Client: The target is kinesin light chain from Rotaria, possibly just one domain: MALVIFQKHRPLDHPDLGIAHNSIGSVYGSLGEHDLAMEHFNLSLKIYKKSLPPEHPHVAMTLENMGLAHEDNDDLEQALVFYKKAASIFRHCLPLTHPRVIEIESDVQRILSSLK

The starting binder is this miniprotein: MSEKEKRFKRRLARIAEKLLEVGEDEEPEDEEEEAAFAALEERFEEFVELMKSTLFLKDEDLPEDYEEKYEKFIDKADELIEKYDKLKKKK

Structure prediction before any mutation:
């Protein structure tokens, strides 16, 4: 992977690097390491901006993970911001009946209820 | 989450970070470094495939052998990273 990325695709442009950072961020998020998680999620998004369309499902998944990280950190208002961004992208690239769209919309409603 | 699970996740994250750092290093200077680079590249590809296969699964939906697969990945990657670091230090 490193050699292939280095010689065929620049490391910063390869979407697999975005997947790697997103995954590392998710792991740190599950460990309660909020700042480390966000650092990796932001790196993932930077890579995706260079290698993927802005309304790509991978972008939405990283935004959703950022929402989850903020929710776990009890930052419910910020969690809502990221969940809404993810939902907007999923609605753009998936049918409204798609399970993923239904699931993220449920997450948005859950946070809204918690903020009441 | 158990202390064992936390330690496992910390090891996984650190290995993946190291593989990303190696991928940003200068090109190999000789055949021995090139072989070590290639072996780590295979580990990074394995990491990505493991992540893709489990990325959207809930813990209860993970394959029975996912922990064994991750442990094998971590052990192989640790060994190869150690070899690579020694090669870069010797010159």

Consultant: All structures and effects described here are computed predictions, not measurements.

Client: What does A16I/D25W/E41F/E42Y do?

Consultant: It is predicted to destabilize the complex greatly. In the binder's first helix, Ile16 adds target Ala20 to its contact with Ile24, and in the second, Phe41 reaches target His9 and Arg10. Trp25 and Tyr42 find no steady partner. The binder shifts, however, and its Glu17 loses a hydrogen bond to target His40. No single mutation can be blamed.

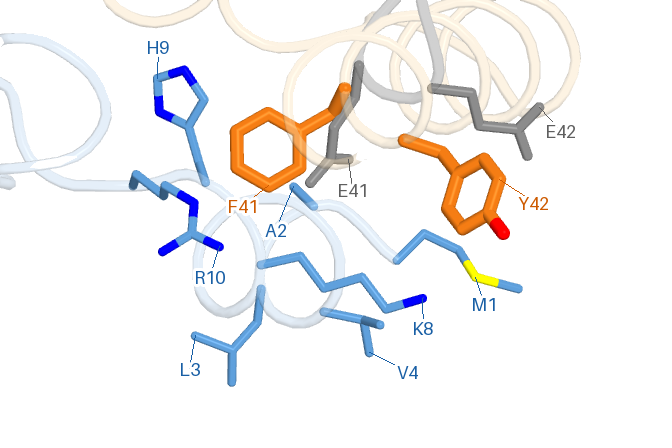
E41F/E42Y near target His9 and Arg10, with old side chains gray, new ones orange and target residues blue. Dashes in these pictures mark polar contacts in a single prediction; the text goes by what most predictions agree on, which may be fewer bonds.

Client: And K9Y, in the first helix?

Consultant: This mutant is predicted to bind worse. Binder Lys9 lies against target Val27 and Leu31 and hydrogen-bonds to Ser30. Tyrosine keeps the packing but loses the bond, suggesting that lysine's flexible stem and polar tip both matter.

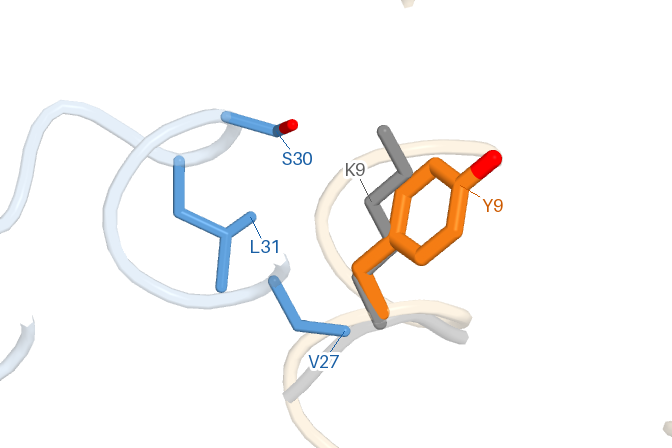
K9Y with target Val27, Ser30 and Leu31.

Client: What about G23D, further along that helix?

Consultant: The predicted effect is strongly negative. Binder Gly23 only grazes target Phe6, while aspartate brushes Leu17 and the binder repositions. A charge is probably unwelcome beside these nonpolar side chains.

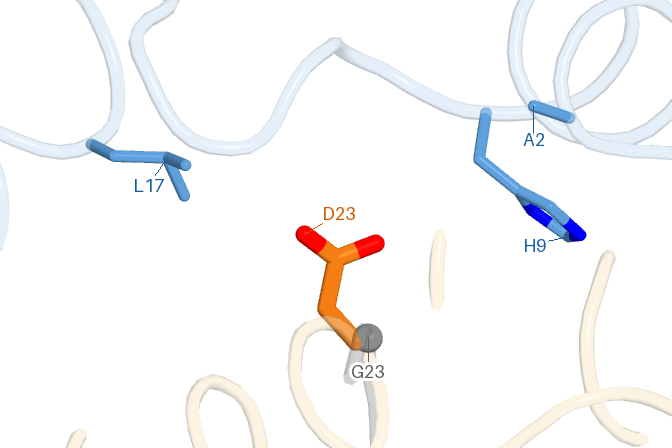
G23D with target Ala2, His9 and Leu17.

Client: How does E17L fare?

Consultant: It is less likely to bind, by the model. From the first helix, binder Glu17 rests against target Ile24, Tyr28 and His40, hydrogen-bonding to the latter two. Leucine retains contact with Ile24 and Tyr28 but can form neither bond, which plausibly explains the loss.

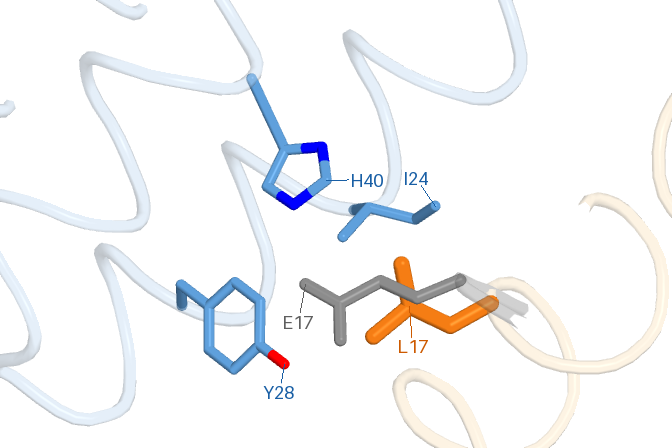
E17L with target Ile24, Tyr28 and His40.

Client: Suppose the first helix takes L12S/A13D/E17R/D25N.

Consultant: Predicted binding is far worse. The model cannot place this mutant reliably, so its contacts are unknown. It puts a charge where binder Ala13 meets target Val27 and Tyr28, and reverses the charge of binder Glu17. Either could hurt, but the four mutations cannot be separated.

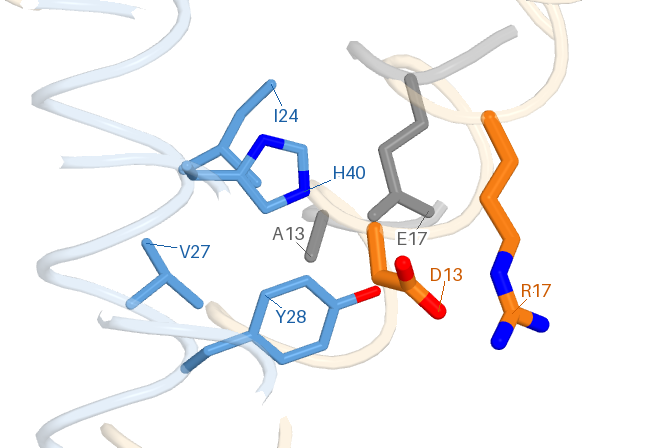
E17R/A13D laid onto the earlier design's pose, with target Ile24, Val27, Tyr28 and His40.

Client: What happens with E45T, in the second helix?

Consultant: The predicted effect is neutral. Binder Glu45 has no steady partner here, and threonine gains a hydrogen bond to target Arg10. An extra bond evidently need not bring an improvement.

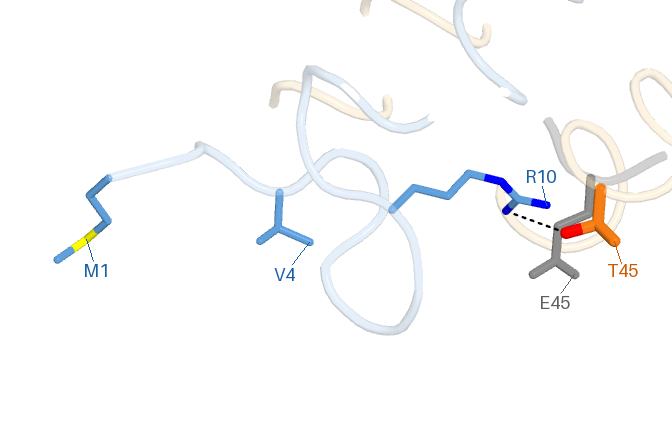
E45T with target Met1, Val4 and Arg10.

Client: And R10Y/A16S/E41T/F56L?

Consultant: Together they are predicted to destabilize the complex severely. In the binder's first helix, Tyr10 still meets target Leu31, but a hydrogen bond replaces arginine's salt bridge to target Glu33. Binder Ser16 stays on target Ile24, Leu56 in the loop stays on target Met61, and Thr41 holds nothing steadily. The lost charge pair and smaller loop side chain may contribute, though the pose also moves.

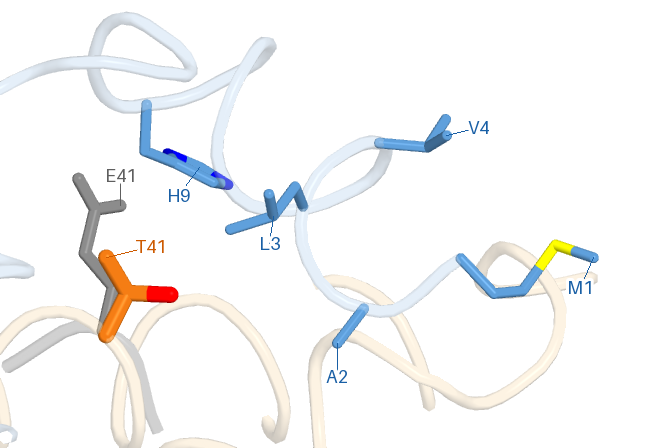
E41T with target residues Met1 to Val4 and His9.

Client: What does L55M do, at the end of the second helix?

Consultant: It is predicted to stabilize the complex, and becomes the best design so far. Binder Leu55 touches target Met61, whereas methionine reaches Ile19 as well. Its longer, unbranched side chain probably adapts better to this nonpolar surface.

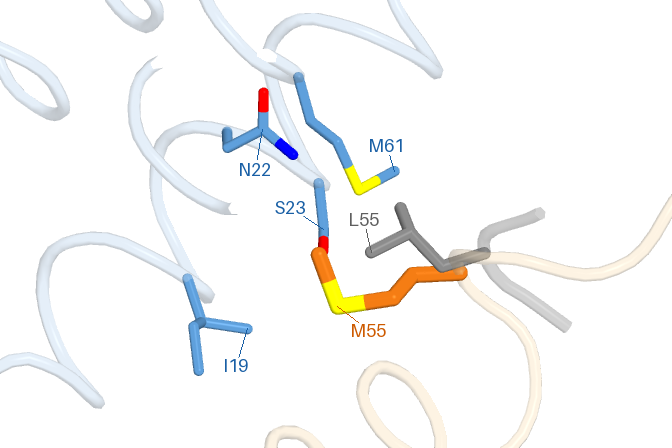
L55M with target Ile19, Asn22, Ser23 and Met61.

Client: With Met55 kept, how about E17I/F37H/E41R/F56E?

Consultant: This mutant is much less likely to bind, by the model. Binder Ile17 keeps its neighbors but forfeits both hydrogen bonds. In the second helix, His37 loses phenylalanine's packing against target Ile5 and Phe6, and Arg41 leaves target Phe6 too. Binder Glu56 scarcely reaches target Met61, where phenylalanine covered both it and His58. The binder shifts, and these losses may well compound.

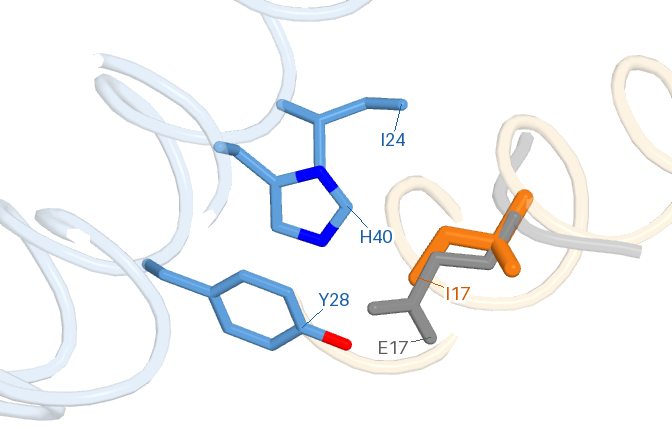
E17I with target Ile24, Tyr28 and His40.

Client: What about K9F/E17G/E41Q/E45P?

Consultant: The predicted effect is heavily negative, and no dependable pose emerges. The binder gives up the side chains that hydrogen-bond to target Ser30, Tyr28 and His40, plus a salt bridge that its Glu45 makes with target Arg10 in the best design so far. Glycine and proline could also weaken the two helices.

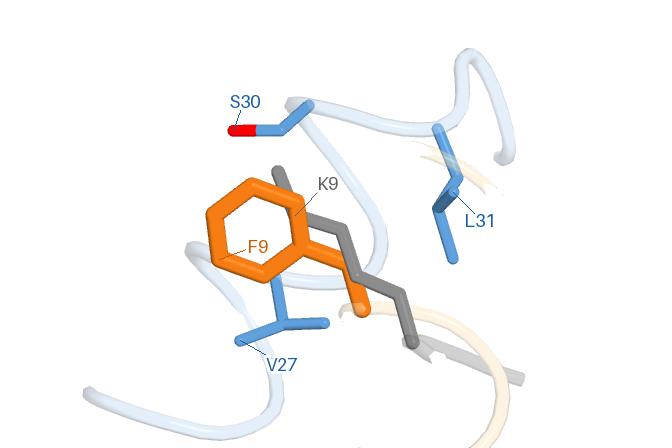
K9F with target Val27, Ser30 and Leu31.

Client: How does L20I/G23L/S53I/F56W turn out?

Consultant: It is predicted to bind better, making it the best design so far. In the binder's first helix, Ile20 adds target Leu17 to its contact with His21, and Leu23 settles against target Phe6, which glycine hardly reached. In the loop, Trp56 trades target His58 for Pro57 and Arg100 while keeping Met61. Binder Ile53 has no steady contact. Broader nonpolar packing seems to outweigh losing the binder's Glu45 salt bridge, though no mutation earns individual credit.

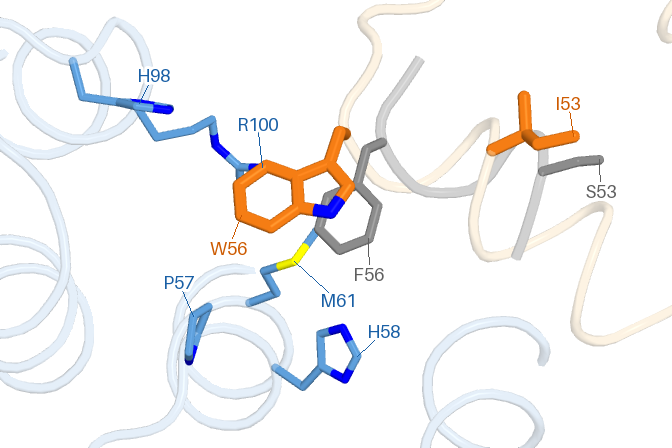
F56W/S53I with target Pro57, His58, Met61, His98 and Arg100.

Client: Carrying those forward, what does E60A do?

Consultant: Predicted binding is essentially unchanged. This binder loop position makes no lasting target contact as either glutamate or alanine.

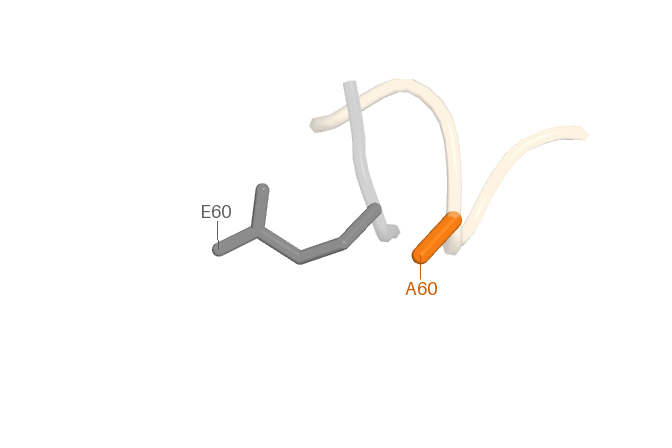
E60A, with no target residue close enough to draw.

Client: And L12F, in the first helix?

Consultant: It is about as likely to bind, by the model. Phenylalanine rests on target Val27, which leucine only skims. Meanwhile binder Ala13 loses that same partner and binder Phe47 loses target Ile24, so the packing may simply be redistributed.

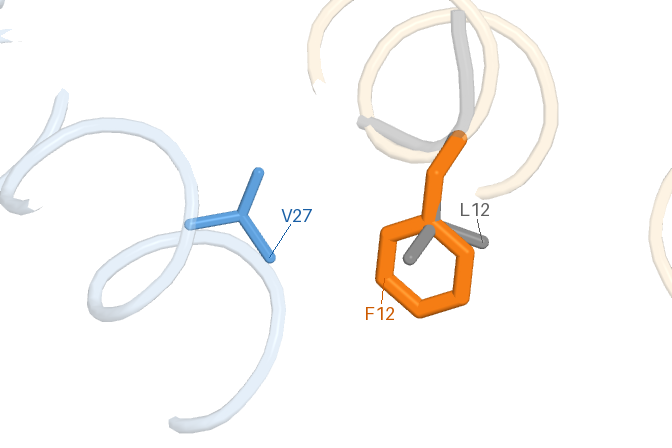
L12F with target Val27.

Client: What comes of A13V/E24S/F47G/M51F?

Consultant: The complex is predicted to be about equally stable. In the binder's first helix, Val13 adds target Ile24 to Val27 and Tyr28, while Ser24 largely gives up glutamate's contacts with target Phe6 and Leu12. In the second, Gly47 loses target Ala20 and Ile24, but Phe51 picks up Ala20 alongside Ser23. The enlarged side chains may compensate for the missing ring.

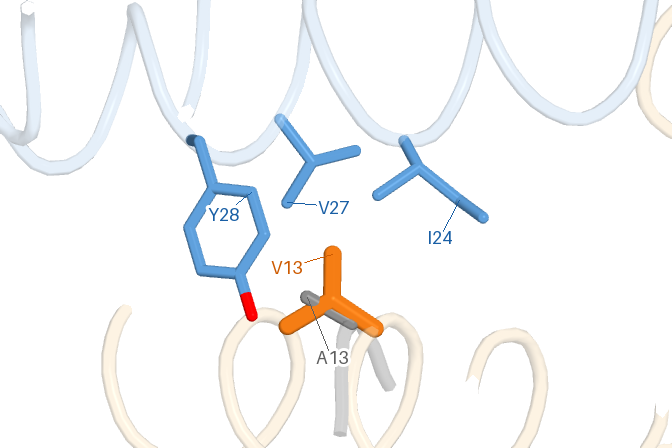
A13V with target Ile24, Val27 and Tyr28.

Client: What about E45M?

Consultant: The model predicts no appreciable effect. Methionine touches target Ile5, where binder Glu45 now has no steady partner, and binder Glu27 gains a hydrogen bond to target His9. The contacts do not explain why this brings no benefit.

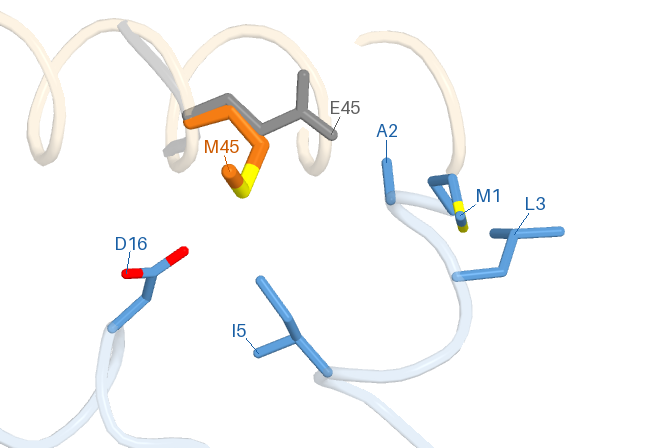
E45M with target Met1, Ala2, Leu3, Ile5 and Asp16.

Client: And R14Q/E27H/E45P/K52M?

Consultant: That mutant is predicted to bind much worse. In the binder's second helix, Met52 keeps lysine's contact with target Ile19 but loses its salt bridge to Asp16, and Pro45 may distort the backbone. Binder positions 14 and 27 have little target contact before or after. The pose changes, and binder Lys9 loses its bond to target Ser30. The salt bridge and proline are both suspects, neither isolated.

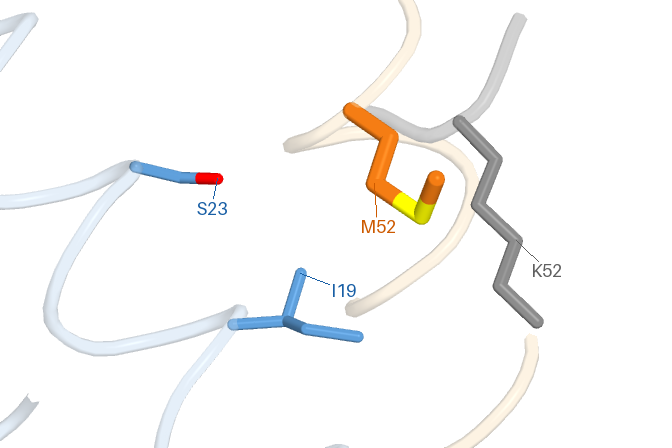
K52M with target Ile19 and Ser23, the old binder laid onto the new pose.

Client: Which design is best overall?

Consultant: The one carrying L20I/G23L/S53I/L55M/F56W, which has a confidently modelled interface and is predicted to bind far better than the start: MSEKEKRFKRRLARIAEKLIEVLEDEEPEDEEEEAAFAALEERFEEFVELMKITMWLKDEDLPEDYEEKYEKFIDKADELIEKYDKLKKKK

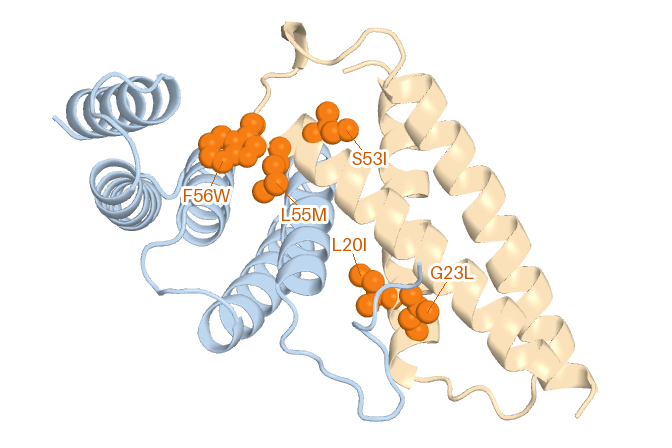
The final complex, with the target pale blue, the binder pale orange and side chains differing from the start as orange spheres.

Client: What does this target want from a binder?

Consultant: The predictions favor broad nonpolar packing with a few well-placed polar groups. The best design covers target Phe6, Leu17, Ala20 and Ile24 with Ala16, Ile20, Leu23, Phe37, Phe44 and Phe47. Around target Met61, the model prefers flexible methionine at binder position 55, and a large aromatic at 56 appears suitable.

Among polar groups, single mutations support keeping binder Glu17 for target Tyr28 and His40, and binder Lys9 for target Ser30. The salt bridges from binder Arg10 to target Glu33 and binder Lys52 to target Asp16 also look worth keeping, though that evidence comes from combined mutations.

The predictions argue against aspartate at binder position 23, against trading those hydrogen bonds for packing alone and, less certainly, against proline within the second helix. The single substitutions at binder positions 12, 45 and 60 offer no predicted gain.